The target is a tautomerase cis-CaaD-like domain-containing protein from leotiomyceta.

Target sequence: MPRGLIFHPPGTFEDVASKEALTKNITKIYTGIGLPAFYVAVNFIKLSNEDVWVGGERTIQNPFIRIVAEHVAVRIENDDLAYKRTADAFEKASKPHISDKGYDWEFHVDETERRLWHDSSSVWE

Starting nanobody, numbered sequentially along the chain: QVQLQESGGGLVQAGGSLRLSCAASGRTSSLYKVGWFRQAPGKEREFVATVSLGLGMIVYADFVKGRFTLSRDNAKNMVYLQMNSLKPEDTAVYYCGASLSKKNPYIPENWDYWGQGTQVTVSS

Predicted starting complex, target first:
């Protein structure tokens, strides 16, 4: 089950409509490979400006968004083209809601050992 | 239009390993995904794993739990399933499948081409 973690400062993604727009674009990456939409979870995690430090300083000249995609049952082929296509898909999904708004951002994928995963299947219908 | 042929099945003791291979031939450029299903006697065909040929994302069924690894060799049109830590409940006929659509891979009816299957038997 893919999970998107979106770390963002105050003044970004403050309303339901902005969260919904980005979430739907991220979900389309996975429904585009046929996964049911309910397999995709997205969490928005607001960090106050005092909680973000770069180079040992609180340099907040431009809002910065961090996206982490957590993969357990989904894996990316060990192939440079597959990695590039995944990164391009997230850039395309985020562009109208992040870079087009002038925010800086980073993205990476965490792939977790599948044997260490457990869920309550009663939550997923 | 697309022909799939599995190989690598056999008899193995619990805890053992097998590597299944699927050779694809024909008009493979139109495929959106390739993958593996299995079918035990008296049961429905069950999704095991797939790779999306566009993005290169691999999806595994939950029961796999990291024991199986799907890989492929695009130059040879080969798809592989490395099966480790095999259990008696993994006993089934394993089918290679291919699909022209982006529809839900868990549903066998969304797959357009099937191989003949290869038997995997895991003894306790």
């Amino acid at each position: 089950m893919p999970r998107g973690l979106i770390f963002h400062p105050p003044g970004t993604f403050e309303d339901v409509a902005s969260k919904e727009a980005l979430t739907k674009n991220i979900t389309k990456i996975y429904t585009g490979i046929g996964l049911p939409a309910f397999y995709v979870a997205v969490n928005f995690i607001k960090l106050s400006n005092e909680d973000v430090w770069v180079g040992g300083e609180r340099t907040i000249q431009n809002p910065f968004i961090r996206i982490v995609a957590e993969h357990v049952a989904v894996r990316i082929e060990n192939d440079d083209l597959a990695y590039k296509r995944t990164a391009d898909a997230f850039e395309k999904a985020s562009k109208p809601h992040i870079s087009d708004k002038g925010y800086d951002w980073e993205f990476h994928v965490d792939e977790t050992e599948r044997r260490l995963w457990h869920d309550s299947s009663s939550v997923w219908e | 239009q697309v022909q799939l042929q599995e190989s690598g099945g056999g008899l193995v003791q619990a805890g053992g390993s097998l590597r299944l291979s699927c050779a694809a031939s024909g008009r493979t450029s139109s495929l959106y995904k390739v993958g593996w299903f299995r079918q035990a006697p008296g049961k429905e065909r069950e999704f095991v794993a797939t790779v999306s040929l566009g993005l290169g994302m691999i999806v595994y069924a939950d029961f796999v739990k990291g024991r199986f690894t799907l890989s492929r060799d695009n130059a040879k049109n080969m798809v592989y399933l490395q099966m480790n830590s095999l259990k008696p409940e993994d006993t089934a006929v394993y089918y290679c499948g291919a699909s022209l659509s982006k529809k839900n891979p868990y549903i066998p009816e969304n797959w357009d081409y099937w191989g003949q299957g290869t038997q995997v038997t895991v003894s306790s």

All structures and effects on binding described here are computed predictions, not laboratory measurements.

## Trial 1: CDR3

The mutation K102→Q leaves predicted binding about level with the starting design, which remains the baseline, or best design so far. The lysine only grazes target residues T31 to G34, while the glutamine's backbone hydrogen-bonds to that of target G34. Elsewhere, binder D62 loses contact with target W117, and the exchange brings no net gain.

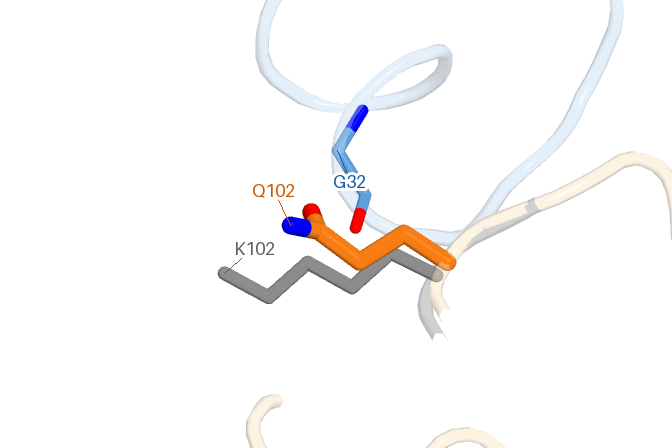
K102→Q near target G32, with the old side chain in gray, the new one in orange and the target in blue. Dashes in these pictures mark polar contacts in a single prediction; the text follows the consensus of the predictions, so the two can differ.

## Trial 2: CDR2 and CDR3

L55→I with Y106→F gives a better predicted binder, which becomes the baseline. In CDR2, residue 55 stays against target R85 and trades target I33 for T86. In CDR3, the phenylalanine keeps the tyrosine's contact with target Y39 and adds L35. A ring without a hydroxyl may suit that hydrophobic patch better, but this trial cannot separate the two mutations.

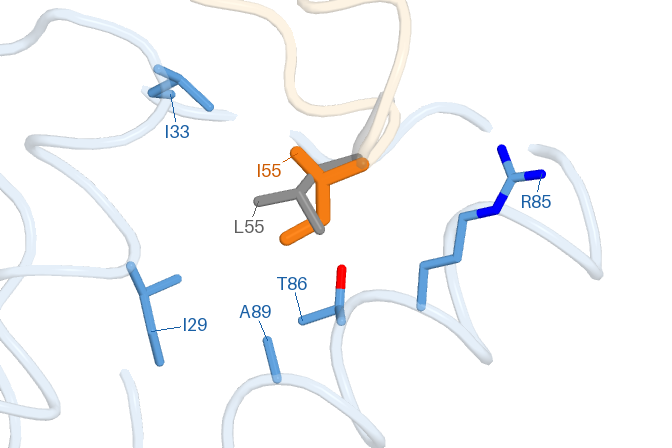
L55→I among target I33, R85 and T86.

## Trial 3: CDR2

M57→A is strongly disfavored by the calculation and is dropped. The methionine lies against target Y30, I33 and V74, and with alanine the nanobody has no reliable placement on the target. A methyl group probably cannot fill this hydrophobic site, which suggests that residue 57 is an anchor.

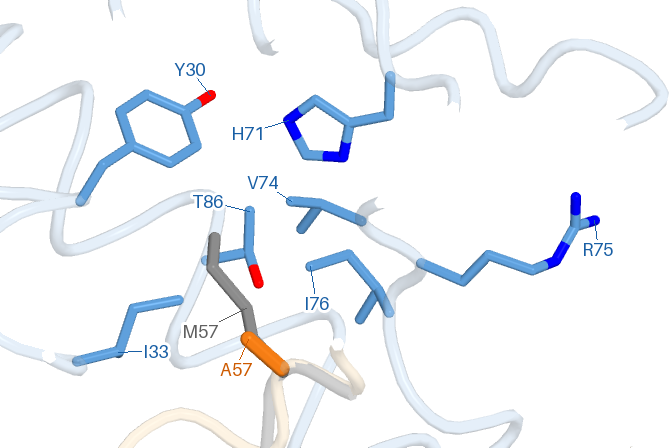
M57→A beside target Y30, I33, V74 and I76.

## Trial 4: CDR2 and CDR3

With G56→Q and K102→T, the modelled interaction gets much weaker, so the baseline stays. Q56 retains the glycine's backbone hydrogen bond to target E77, adds hydrogen bonds to target E77, D79 and R85, and touches A82. Residue 102 remains peripheral, and binder V51 loses contact with target E77. These contacts do not explain so large a loss, and they warn that extra hydrogen bonds need not improve a design.

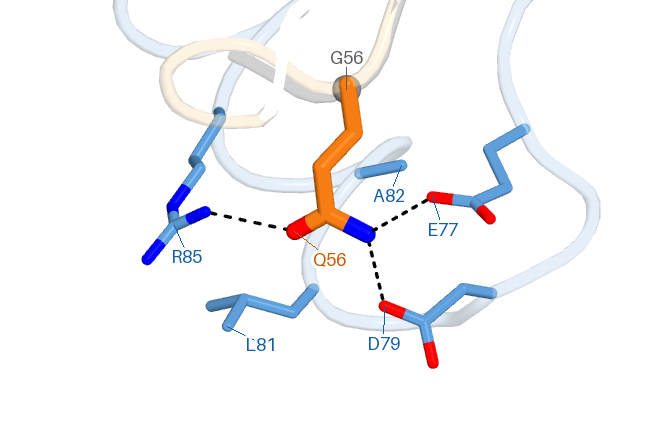
G56→Q with target E77, D79, A82 and R85.

## Trial 5: CDR2

S52→G with I58→V makes a far poorer predicted binder, and neither is kept. The serine rests on target I33, whereas the glycine has no lasting contact. V58 preserves the backbone hydrogen bond to target R75 but loses the isoleucine's packing against R75 and E77. Both mutations remove side-chain bulk, and either could account for the loss.

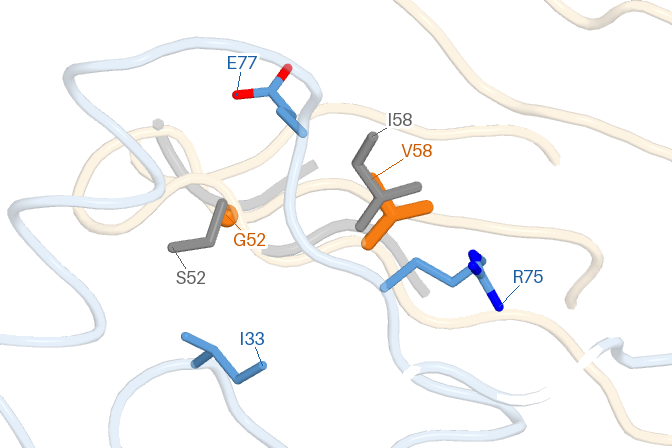
S52→G and I58→V with target I33, R75 and E77.

## Trial 6: CDR2

Together, L53→V, I58→P and V59→I are predicted to destabilize the complex severely and are discarded. No dependable binding pose emerges. In the baseline, L53 brushes target R85, V59 sits on target L35, and I58 pairs its backbone with target R75. Proline lacks an amide hydrogen and fits poorly within a strand, making it the likeliest cause, though it is not tested alone.

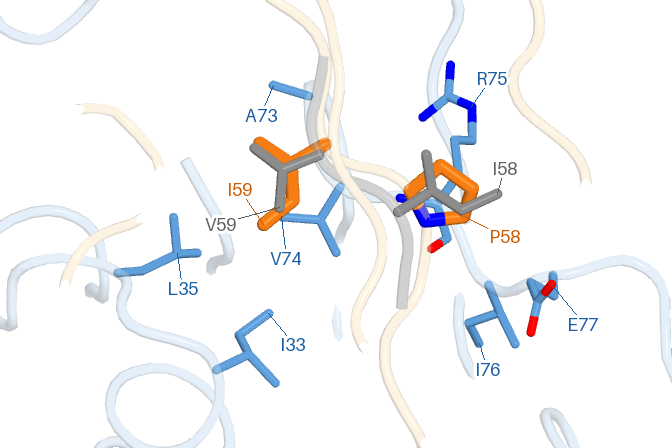
I58→P and V59→I, laid onto the baseline's pose, beside target L35, R75 and E77.

## Trial 7: CDR2

The combination of S52→V, I55→R and G56→Y is heavily disfavored by the calculation, leaving the baseline in place. The original residues contact target I33, R85 with T86, and E77, respectively, but the variant cannot be placed with confidence. An arginine next to target R85 could be repelled, and a tyrosine could crowd the glycine's position; both explanations are inferences.

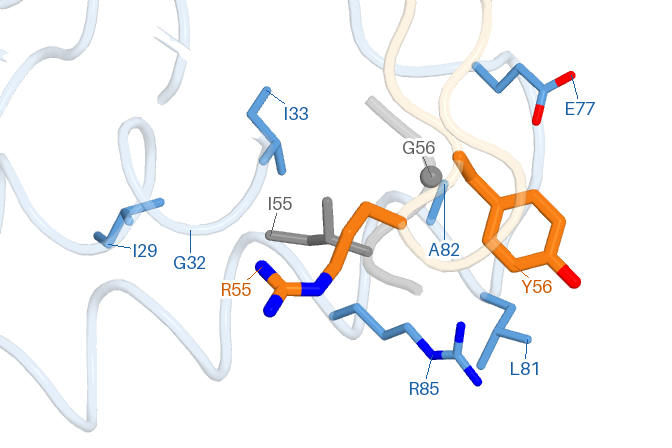
I55→R and G56→Y near target E77, A82 and R85.

## Trial 8: CDR3

F106→L yields a poorer predicted binder, so the phenylalanine stays. Leucine still meets target Y39 but no longer reaches L35. Hydrophobicity alone seems insufficient here, and the broad phenyl ring appears better shaped to span both residues.

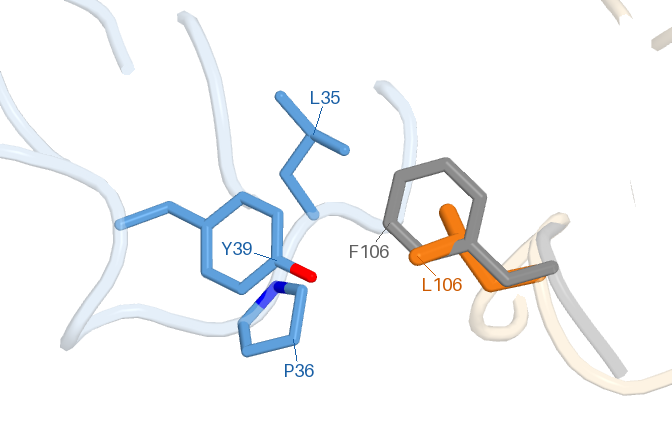
F106→L with target L35, P36 and Y39.

## Trial 9: CDR2

G54→R with M57→L makes little difference to the modelled interaction, and the baseline is unchanged. Residue 54 still hydrogen-bonds to target R85 through its backbone, which needs no particular side chain. L57 keeps the methionine's contacts with target Y30, I33 and V74 and adds I76, while binder V51 loses contact with target E77. Unlike alanine, leucine seems large enough for this site.

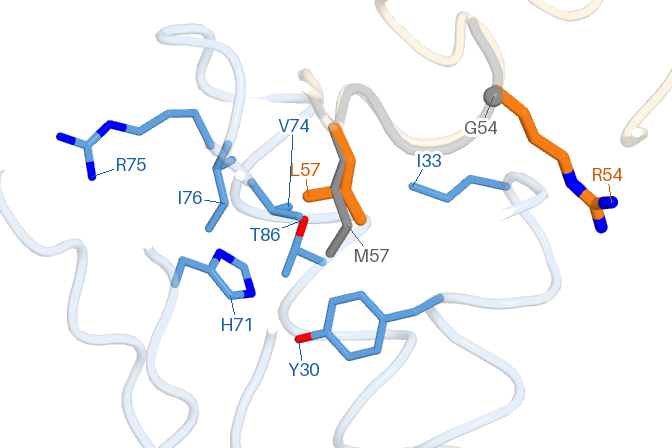
G54→R and M57→L, with target Y30, I33, V74 and I76.

## Trial 10: CDR2 and CDR3

With V51→I, G56→R and K103→Y, the modelled interaction becomes far weaker, and all three are set aside. In the baseline, V51 and G56 meet target E77, and K103 skims target G34. The variant has no trustworthy pose from which to read contacts. It is, however, another large loss in which G56 is replaced.

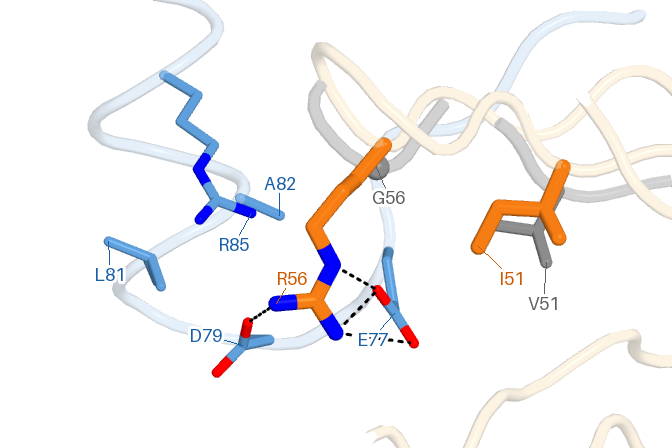
V51→I and G56→R near target E77, D79 and R85.

## Trial 11: CDR2

V51→I with I58→L is roughly neutral in the calculation and is not carried forward. Residue 51 still touches target E77, and L58 keeps both the backbone hydrogen bond to target R75 and the packing on R75 and E77. Leucine apparently covers the nonpolar stems of these charged residues as isoleucine does. The result also makes V51→I an unlikely cause of the loss in trial 10.

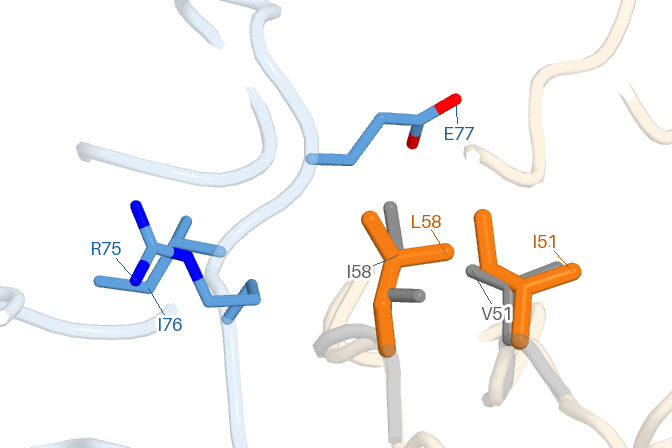
V51→I and I58→L along target R75, I76 and E77.

## Trial 12: CDR3

P105→A is predicted to stabilize the complex and joins the baseline. Both residues lie against target G34, but alanine also forms a backbone hydrogen bond with it, and binder K102 now settles against target G32. Replacing proline frees an amide hydrogen and relaxes the backbone, which plausibly lets CDR3 fit this target loop more closely.

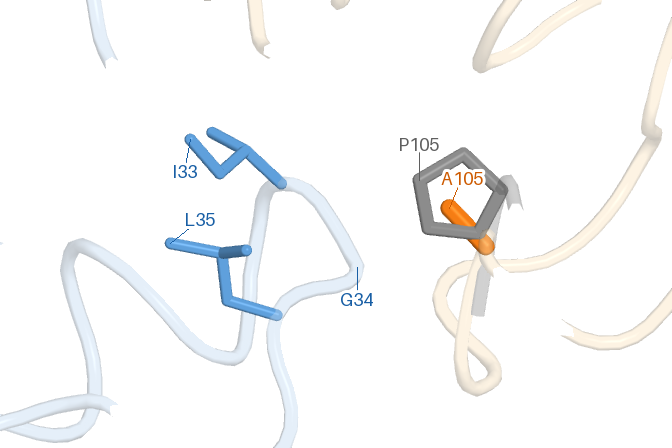
P105→A beside target I33, G34 and L35.

## Trial 13: CDR2

The reversion I55→L leaves predicted binding essentially unchanged, so isoleucine is retained. Leucine regains target I33, gives up T86 and keeps R85. The two isomers look interchangeable, which points to Y106→F as the source of the gain in trial 2, although the baseline has since changed at position 105.

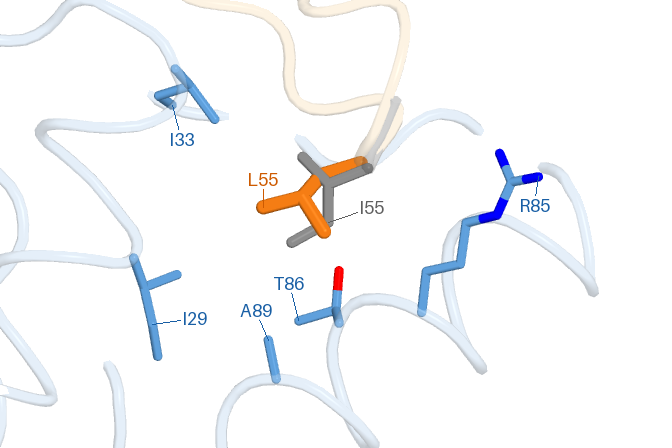
I55→L among target I33, R85 and T86.

## Trial 14: CDR2 and CDR3

G56→T, I58→H and K102→H produce a much poorer predicted binder, and none is adopted. The baseline residues contact target E77, R75 with E77, and G32, respectively, while the variant finds no convincing pose. Changing both CDR2 residues may disrupt their pairing with the target strand, but no single mutation can be blamed.

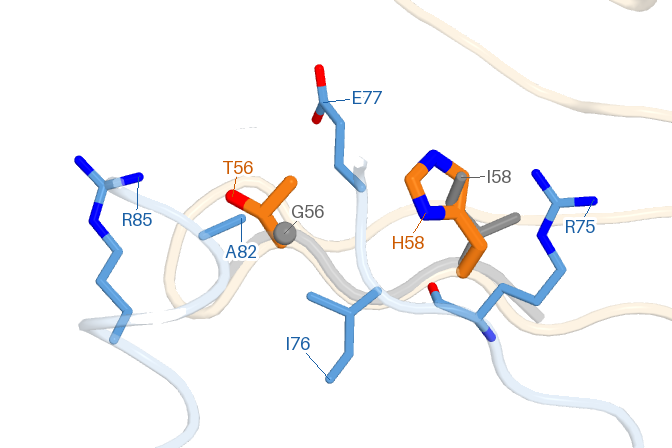
G56→T and I58→H near target R75, E77 and A82.

## Trial 15: CDR1 and CDR3

The set K33→R, K102→N and A105→L is favored by the calculation and becomes the baseline. L105 keeps the packing and backbone hydrogen bond at target G34 and extends to target L35. Binder residue 33, in CDR1, stays at the fringe near target I33, and N102 only brushes target T31, G32 and G34, where the lysine rested on G32. The new leucine-to-leucine contact is the most plausible benefit, though it is not isolated.

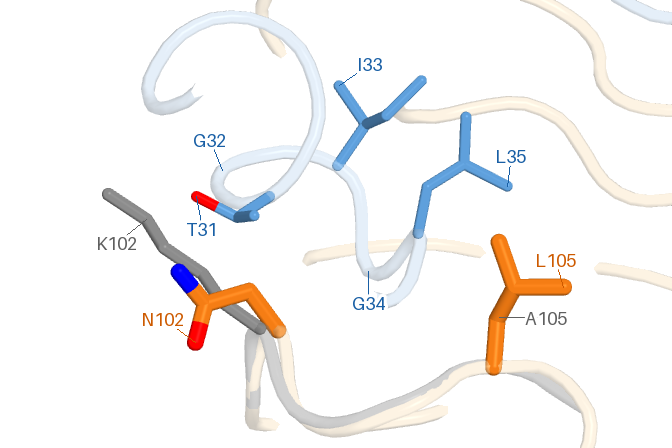
A105→L and K102→N with target T31, G32, G34 and L35.

## Trial 16: CDR2

G56→V is predicted to destabilize the complex, so glycine stays. Valine touches target E77 and A82 but loses the backbone hydrogen bond to E77. Binder V51 also separates from target E77, and binder I55 from target T86. Every variant replacing G56 fares worse, even the glutamine variant that keeps the bond, so the position probably needs glycine's small size or backbone freedom.

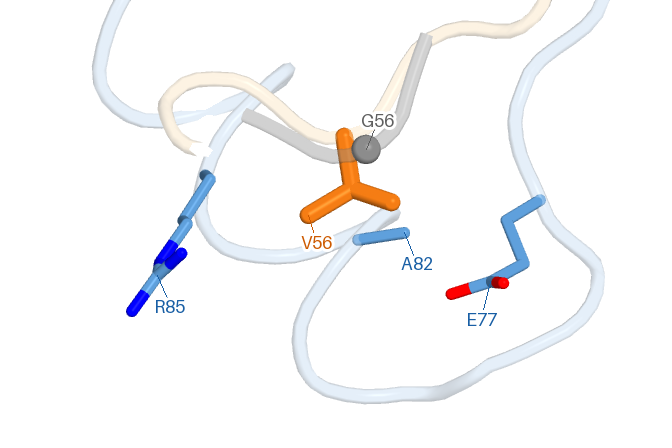
G56→V with target E77, A82 and R85.

## What the predictions favor

The best design comes from trial 15 and differs from the start by K33→R, L55→I, K102→N, P105→L and Y106→F. It is a far better predicted binder, with a confidently modelled interface.

Final sequence: QVQLQESGGGLVQAGGSLRLSCAASGRTSSLYRVGWFRQAPGKEREFVATVSLGIGMIVYADFVKGRFTLSRDNAKNMVYLQMNSLKPEDTAVYYCGASLSNKNLFIPENWDYWGQGTQVTVSS

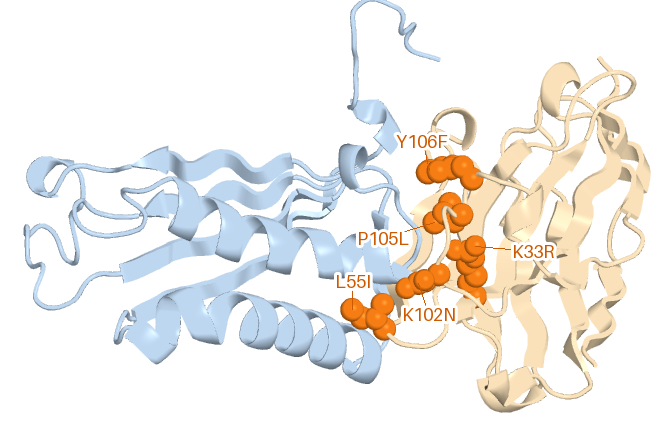
The final complex, with the target in pale blue, the binder in pale orange and the changed side chains as orange spheres.

The predictions favor a binder that runs alongside the target strand, pairing the backbones of binder G56, I58 and Y60 with target E77, R75 and A73. Binder R72 and K87 add salt bridges to target E77 and E125, though neither is varied here.

In CDR2, the calculation prefers glycine at 56 and a large hydrophobic side chain, methionine or leucine, at 57 against target Y30, I33 and V74. Isoleucine or leucine serves at both 55 and 58. Serine is the safest choice at 52, since its replacements appear only in losing combinations.

CDR3, where the predicted gains appear to arise, covers the target surface from G34 to Y39. Position 105 does best with a non-proline residue that can hydrogen-bond to target G34, with leucine also reaching L35. Position 106 does best with phenylalanine, spanning target L35 and Y39.

The predictions argue against any side chain at 56, alanine at 57 and leucine at 106. With less certainty, they also discourage shortening residue 58 or placing proline or histidine there.